# Side-chain swaps in a nanobody against a fimbrial protein

Target, a fimbrial protein from Enterobacterales: MMKTVLKATLITALITGPVLAADGNGKVQLSDLHFATAANGLQQIEGTGTNVSGGPVKTVIVKFNLLQNGAVIGNTAAMAENLEPGQQWKLQAPYDSITNKPDSFKVTELTVFNN

Starting nanobody, numbered sequentially along the chain: EVQLLESGGGLVQAGDSLRLSCAASGRTFGFYTMGWFRQAPGKEREFVAAISGLSGRTYYADSVKGRFTISRDNAKNTVYLQMNSLKPEDTAIYYCAAAFGGLGLLVSLESNYDYWGQGTQVTVSS

In silico complex, binder last:
Amino acid sequence: MMKTVLKATLITALITGPVLAADGNGKVQLSDLHFATAANGLQQIEGTGTNVSGGPVKTVIVKFNLLQNGAVIGNTAAMAENLEPGQQWKLQAPYDSITNKPDSFKVTELTVFNN
Amino acid sequence: EVQLLESGGGLVQAGDSLRLSCAASGRTFGFYTMGWFRQAPGKEREFVAAISGLSGRTYYADSVKGRFTISRDNAKNTVYLQMNSLKPEDTAIYYCAAAFGGLGLLVSLESNYDYWGQGTQVTVSS
Repeated sequence: MMKTVLKATLITALITGPVLAADGNGKVQLSDLHFATAANGLQQIEGTGTNVSGGPVKTVIVKFNLLQNGAVIGNTAAMAENLEPGQQWKLQAPYDSITNKPDSFKVTELTVFNN
Repeated sequence: EVQLLESGGGLVQAGDSLRLSCAASGRTFGFYTMGWFRQAPGKEREFVAAISGLSGRTYYADSVKGRFTISRDNAKNTVYLQMNSLKPEDTAIYYCAAAFGGLGLLVSLESNYDYWGQGTQVTVSS
């Protein structure tokens, strides 16, 4: 059975309303995305993801650019697996924070695999 | 889920070089920080080296800096540990480990790695 790859680019403007890429016809929604530090000290982007596709989702990959003063200084990603219809999950995207301190981020890709 | 399989271990003499490989399964390899840990007989497992998937940044334990080099080939889903100027103190089982995303300076914490290989023995005789 061939695996199905649905790829979309989600570009979210930081100052205007959200732009949702047609990632498999709106299968995943992201909300409350923000920087955080985990209890163990990991620097990460956190938020909530929701499977709104009406069916099971095998894998979601969300990619981010990390920005400092408007310039891309790095990237990171978050992943979730085996999501039931309507299921929410805690999105976590840890990033390497040694030399650069991002002040903002943009979602650059949201990819959903059904199998 | 990621499955990891180490290879390349063996018996060598002090001063020799050896290259370990760790093959990973799955479509998401490029997002993982990959680490090498080792456990000598009678000792606790210790950090050796790590490479971040997204940034490519490398990290080394002080005891191996300048002698060991970690690298990765995302097209082959493989991470490598090139070990030069081997010493008897490098004798250990070497384990490959994987964690999603960037870990920064926390790469040395075993608890941050979700997937582990079964290990490959490296023995360095004097």

All structures and changes in binding described here are computed predictions, not measurements.

## Round 1: F31->Y, S52->K, L106->Q

In the binder, F31 (CDR1) packs against target I61, K63 and A77, S52 (CDR2) hydrogen-bonds to target D96, and L106 (CDR3) rests on target G41 and L42. Do these swaps weaken or strengthen the grip?

Prediction: They weaken it greatly. No reliable pose emerges, so the contacts cannot single out a cause. The starting design remains the parent, the best design so far.

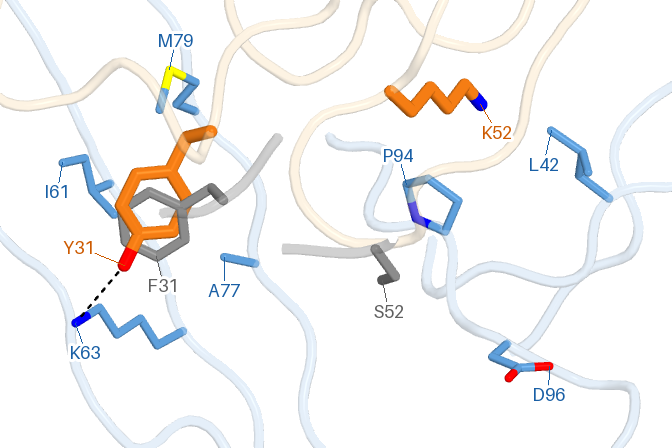
F31->Y and S52->K near target I61, K63, A77 and D96, with old side chains gray, new ones orange and target residues blue. Throughout, dashed lines are the polar contacts of just the one model drawn; the text counts only contacts that most of the models share.

## Round 2: T28->I, L54->F, G102->F

T28 (CDR1) lies against target M79, and L54 (CDR2) against target N75 and T76. G102 (CDR3) makes a backbone hydrogen bond with target P94. Does this variant improve binding?

Prediction: Yes, and it becomes the parent. I28 meets target I61, F54 covers target T76 and A77, and F102 spreads over target L42, P94, Y95 and D96. Binder S52, S55 and Y59 give up their hydrogen bonds to target D96, which now forms a salt bridge with binder R57. Burying more nonpolar surface probably helps, though no swap can take sole credit.

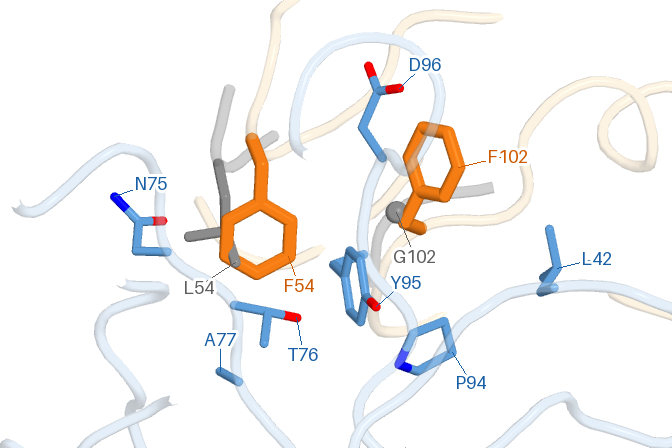
G102->F and L54->F beside target L42, T76, A77, P94, Y95 and D96.

## Round 3: F31->R, G104->E, L106->R

F31 sits on target I61, K63 and A77. In CDR3, G104 grazes target L42, while L106 packs against target N40 and L42. Would these swaps make binding worse or better?

Prediction: Much worse, with no dependable pose. Charges are costly to bury against nonpolar side chains, and R31 might also be repelled by target K63.

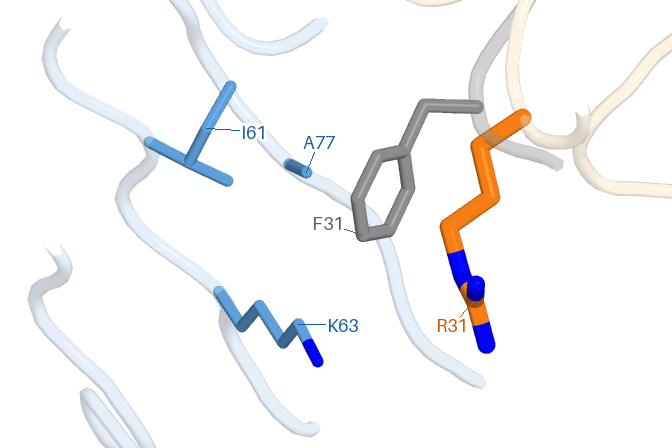
F31->R, laid onto the parent's pose, with target I61, K63 and A77.

## Round 4: I28->A, F100->M, L106->H

I28 contacts target I61, and L106 target N40 and L42. F100, in CDR3, spans target I61, A77, A78 and M79. Is binding preserved?

Prediction: No, it is reduced. A28 only brushes target I61 and M79, and M100 keeps just target A78 and M79. H106 holds the leucine's contacts and adds a hydrogen bond to the backbone of target N40. Thinner packing on the target's strands may outweigh that bond.

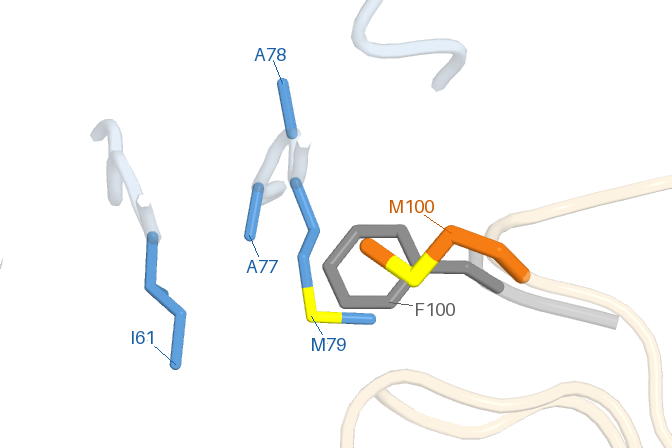
F100->M against target I61, A77, A78 and M79.

## Round 5: I28->V, F54->L, F100->M

I28 leans on target I61, F54 on target T76 and A77, and F100 on target I61 and A77 through M79. Does the grip loosen or tighten?

Prediction: It loosens considerably. V28 reaches target I61 and M79, and binder Y32 also settles on target M79. However, L54 and M100 both lose target A77, and M100 loses target I61 too. Flat rings seem to cover this strand surface better than aliphatic chains do.

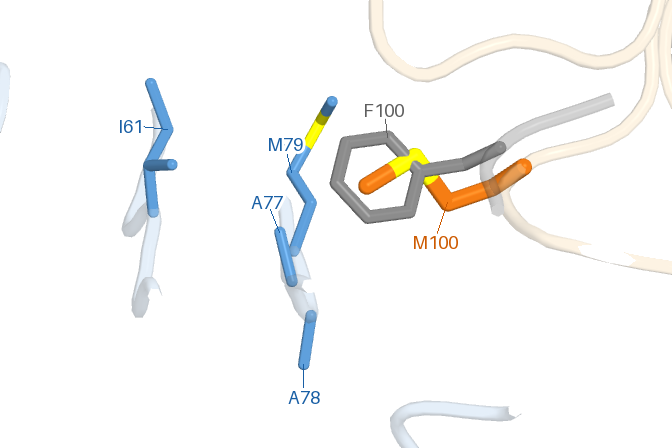
F100->M beside target I61, A77, A78 and M79.

## Round 6: I28->T, F102->S, S111->K

I28 packs on target I61, and F102 on target L42 and P94 through D96. S111, in CDR3, has no lasting contact. Is this variant an improvement?

Prediction: No, a regression. T28 skims target T59, I61 and M79, and K111 finds no partner. S102 touches target Y95 and hydrogen-bonds to the backbone of target D96, while binder L105 picks up target I98. These gains probably fail to replace the surface the ring buries.

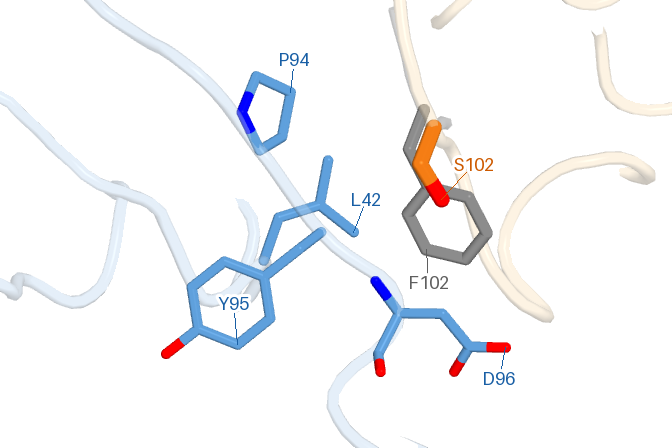
F102->S with target L42, P94, Y95 and D96.

## Round 7: F31->Y, L103->F, Y115->F

F31 lies on target I61, K63 and A77. In CDR3, L103 grazes target L42 and Y115 hydrogen-bonds to target E81. Would this variant bind worse or better?

Prediction: Worse. Y31 retains its packing and adds a hydrogen bond to target K63, and F103 still only grazes target L42. F115, lacking the hydroxyl, lets go of target E81, a plausible source of the loss.

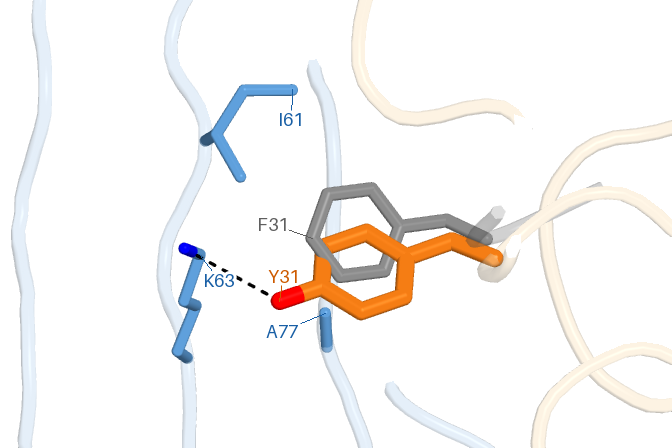
F31->Y next to target I61, K63 and A77.

## Round 8: Y32->K, S55->D, G104->T

Each old residue makes only glancing contact: Y32 (CDR1) with target M79, S55 (CDR2) with target D96, and G104 with target L42. Does binding hold up?

Prediction: No, it falls sharply, and the binder cannot be placed reliably. D55 may repel target D96, and a branched threonine may not suit a backbone shaped around glycine.

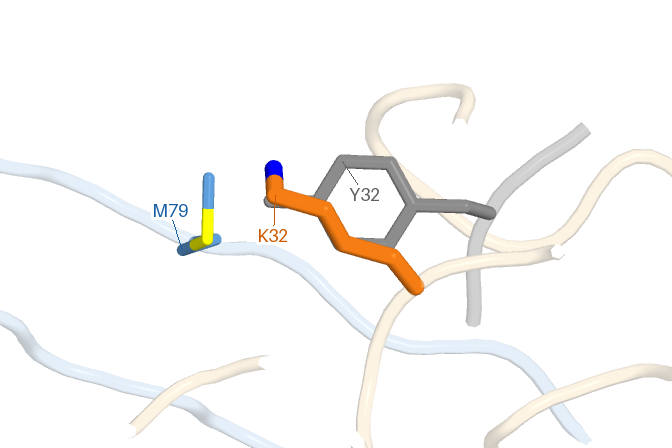
Y32->K near target M79.

## Round 9: F100->N, F102->I, Y115->M

F100 covers target I61 and A77 through M79, F102 covers target L42 and P94 through D96, and Y115 bonds to target E81. Is the grip weakened or strengthened?

Prediction: Greatly weakened, with no trustworthy pose. Removing these rings and the tyrosine hydroxyl together probably strips too much from CDR3.

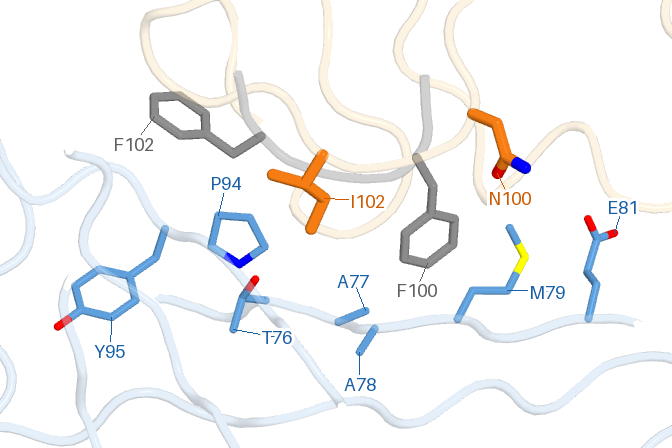
F102->I and F100->N near target A77, A78, M79, P94 and Y95.

## Round 10: F31->W, F100->E, L106->M

F31 and F100 share target I61 and A77, with F100 extending to target A78 and M79. L106 rests on target N40 and L42. Do these swaps improve binding?

Prediction: No, they are a large step back, and the pose is uncertain. E100 would bring a charge onto a largely nonpolar patch, and W31 may crowd the same area.

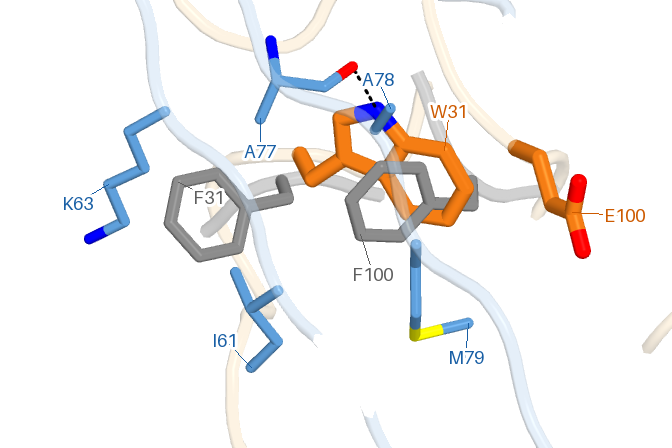
F31->W and F100->E with target I61, K63, A77, A78 and M79.

## Round 11: I28->L, Y32->P, F54->Y

I28 sits against target I61, Y32 brushes target M79, and F54 lies over target T76 and A77. Would the result be a worse binder or a better one?

Prediction: Far worse. No convincing pose forms, so contacts offer no explanation. Proline restricts the backbone and could distort CDR1, but the milder swaps are not cleared.

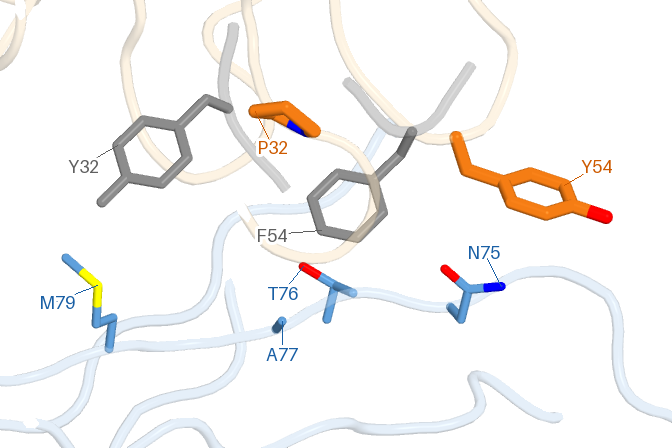
F54->Y and Y32->P beside target N75, T76, A77 and M79.

## Round 12: F102->W, G104->L, Y115->R

F102 packs against target L42 and P94 through D96, G104 skims target L42, and Y115 hydrogen-bonds to target E81. Is binding preserved?

Prediction: No, it is greatly reduced. W102 keeps target P94 through D96 but leaves target L42, and L104 has no stable contact. R115 only brushes target E81 despite their opposite charges, and binder F31 slips off target I61. The added bulk may shift how the binder sits.

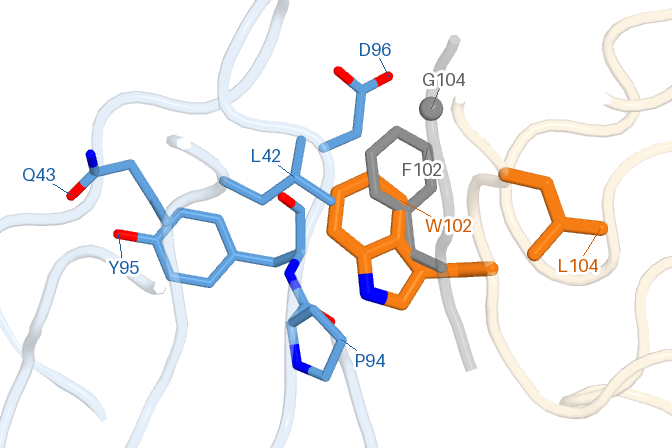
F102->W and G104->L near target L42, P94, Y95 and D96.

## Round 13: S55->L, R57->W, L106->V

In CDR2, S55 lightly touches target D96 and R57 forms a salt bridge with it. L106 packs on target N40 and L42. Do these swaps weaken or strengthen the hold?

Prediction: They weaken it severely, leaving no credible pose. Tryptophan cannot replace the salt bridge, so target D96 may face nonpolar groups with no compensating charge.

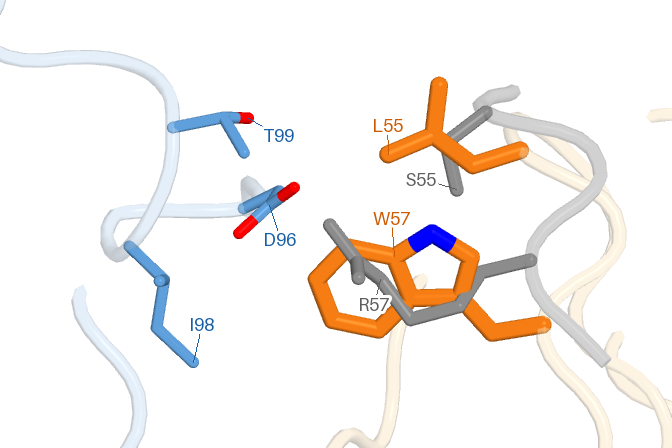
R57->W and S55->L by target D96, I98 and T99.

## Round 14: F31->M, Y32->N, L106->K

F31 contacts target I61, K63 and A77, Y32 grazes target M79, and L106 lies against target N40 and L42. Is this an improvement in binding?

Prediction: No, a regression. M31 keeps target I61 and K63 but not A77, and N32 makes no steady contact. K106 leaves target L42 and only skims N40, suggesting that lysine is a poor substitute for leucine's nonpolar packing.

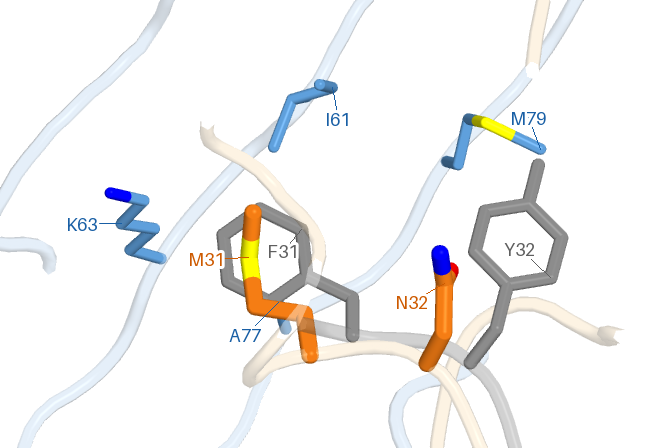
F31->M and Y32->N with target I61, K63, A77 and M79.

## Round 15: F31->S, F102->Y, L103->I

F31 rests on target I61, K63 and A77, and F102 on target L42 and P94 through D96. L103 brushes target L42. Would binding get worse or better?

Prediction: Worse. Y102 and I103 keep their predecessors' contacts, but S31 merely grazes target A77. Binder F100 loses target I61, and binder L106 loses target L42. Serine may be too small and polar to cover its patch.

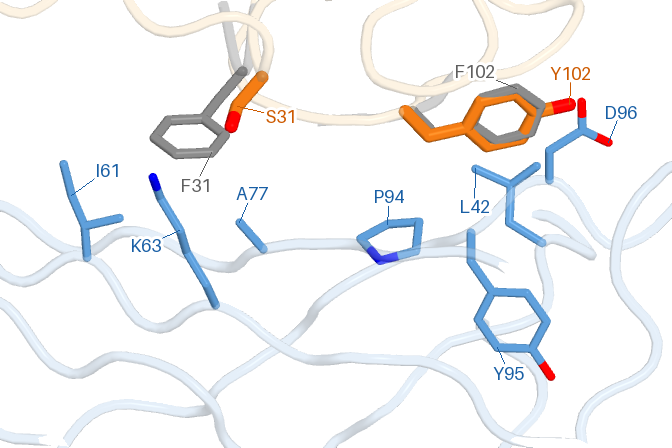
F102->Y and F31->S near target L42, I61, K63, A77, P94 and Y95.

## Round 16: I28->T, F31->L, F102->G

I28 and F31 both pack on target I61, with F31 also reaching target K63 and A77. F102 covers target L42 and P94 through D96. Is binding maintained?

Prediction: No, it is reduced. T28 stays on target I61, L31 packs only on target K63, and G102 regains its backbone bond to target P94. Binder L103, L105 and L106 gain target L42, I98 and G41 respectively, but L106 leaves target N40 and binder R57 loses its salt bridge. The missing ring and bridge are likely costs.

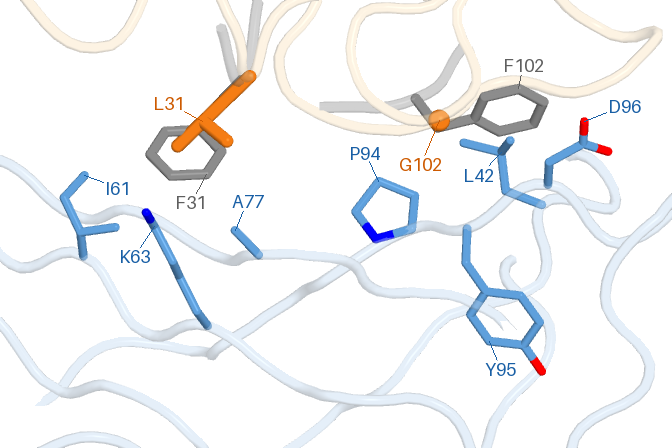
F102->G and F31->L with target L42, I61, K63, P94, Y95 and D96.

## Round 17: I28->T, F31->L, F102->S

Again I28 sits on target I61, F31 on target I61, K63 and A77, and F102 on target L42 and P94 through D96. With serine at 102, is the grip weaker or stronger than the parent's?

Prediction: Weaker. T28 holds target I61, L31 target K63, and S102 just target Y95, while binder L105 gains target I98. The salt bridge survives this time, which points toward lost packing as the cause.

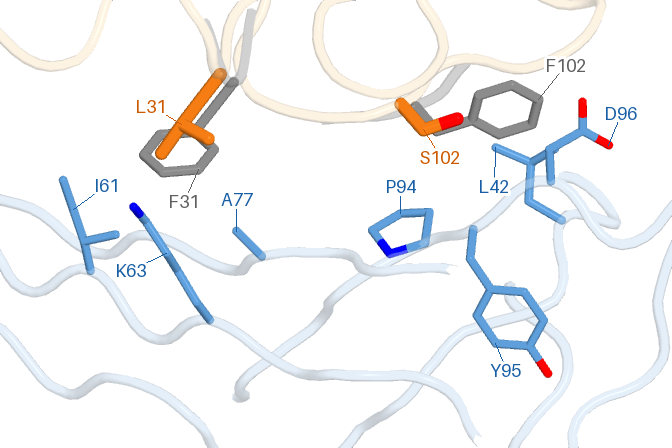
F102->S and F31->L beside target I61, K63, A77, P94, Y95 and D96.

## Round 18: I28->A, F31->L, S55->A

I28 packs against target I61, F31 against target I61, K63 and A77, and S55 grazes target D96. Does this variant improve binding?

Prediction: Yes, and it becomes the parent. A28 and L31 touch their old partners only lightly, and A55 has no steady contact. Binder F100 loses target I61 and binder F102 loses target L42, but R27 (CDR1) now packs on and hydrogen-bonds to target T59. Smaller neighbors may let R27 settle there, though the contacts do not fully explain the gain. L31 also appears in the weaker variants of rounds 16 and 17, both of which lack F102.

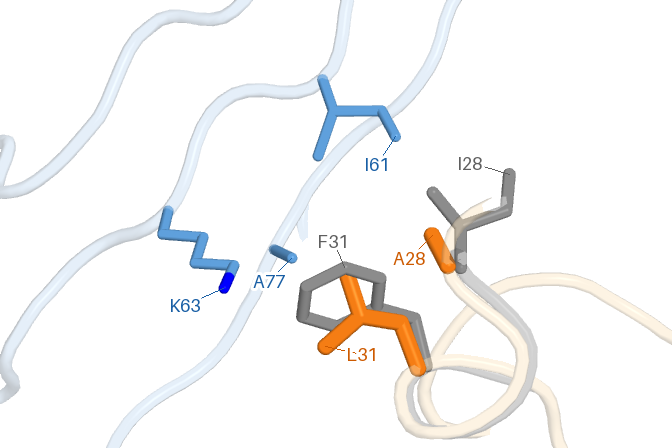
F31->L and I28->A near target I61, K63 and A77.

## The final design and what the target wants

The best design comes from round 18 and carries T28->A, F31->L, L54->F, S55->A and G102->F. It is predicted to bind far better than the start, with a confidently modelled interface.

Final sequence: EVQLLESGGGLVQAGDSLRLSCAASGRAFGLYTMGWFRQAPGKEREFVAAISGFAGRTYYADSVKGRFTISRDNAKNTVYLQMNSLKPEDTAIYYCAAAFGFLGLLVSLESNYDYWGQGTQVTVSS

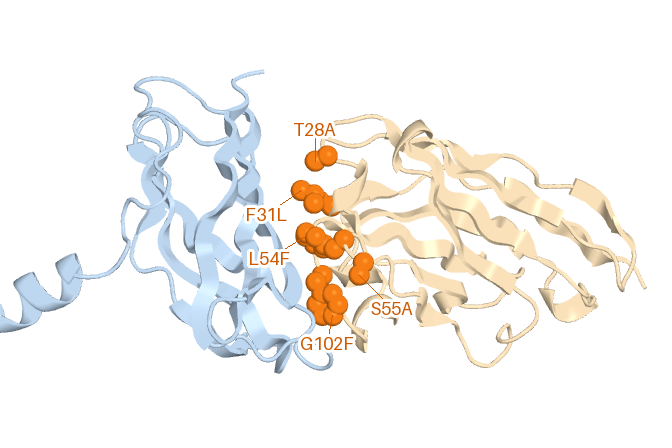
The whole final complex, with the target pale blue, the binder pale orange and side chains that differ from the start as orange spheres.

The predictions favor phenylalanine at three binder positions: F54 on target N75 through A77, F100 on target A77 through M79, and F102 on target P94 through D96. They also favor leucine at 106, against target N40 and L42. Every variant that replaces one of these is predicted to bind worse, although always with other swaps present.

Around this packing, the models favor matched polar partners. Binder R57 pairs with target D96, while binder Y115 and the backbone of framework residue E1 hydrogen-bond to target E81. Binder R27 bonds to target T59 and the backbone of target N115, and packs on target T59 and F113.

Binder positions 28, 31 and 55 can do with little contact, and smaller nonpolar residues there are favored as a set. The predictions argue against charges on the nonpolar patches, an acid facing target D96, proline at binder position 32, and anything larger than glycine at binder position 104, though none of these is tested alone.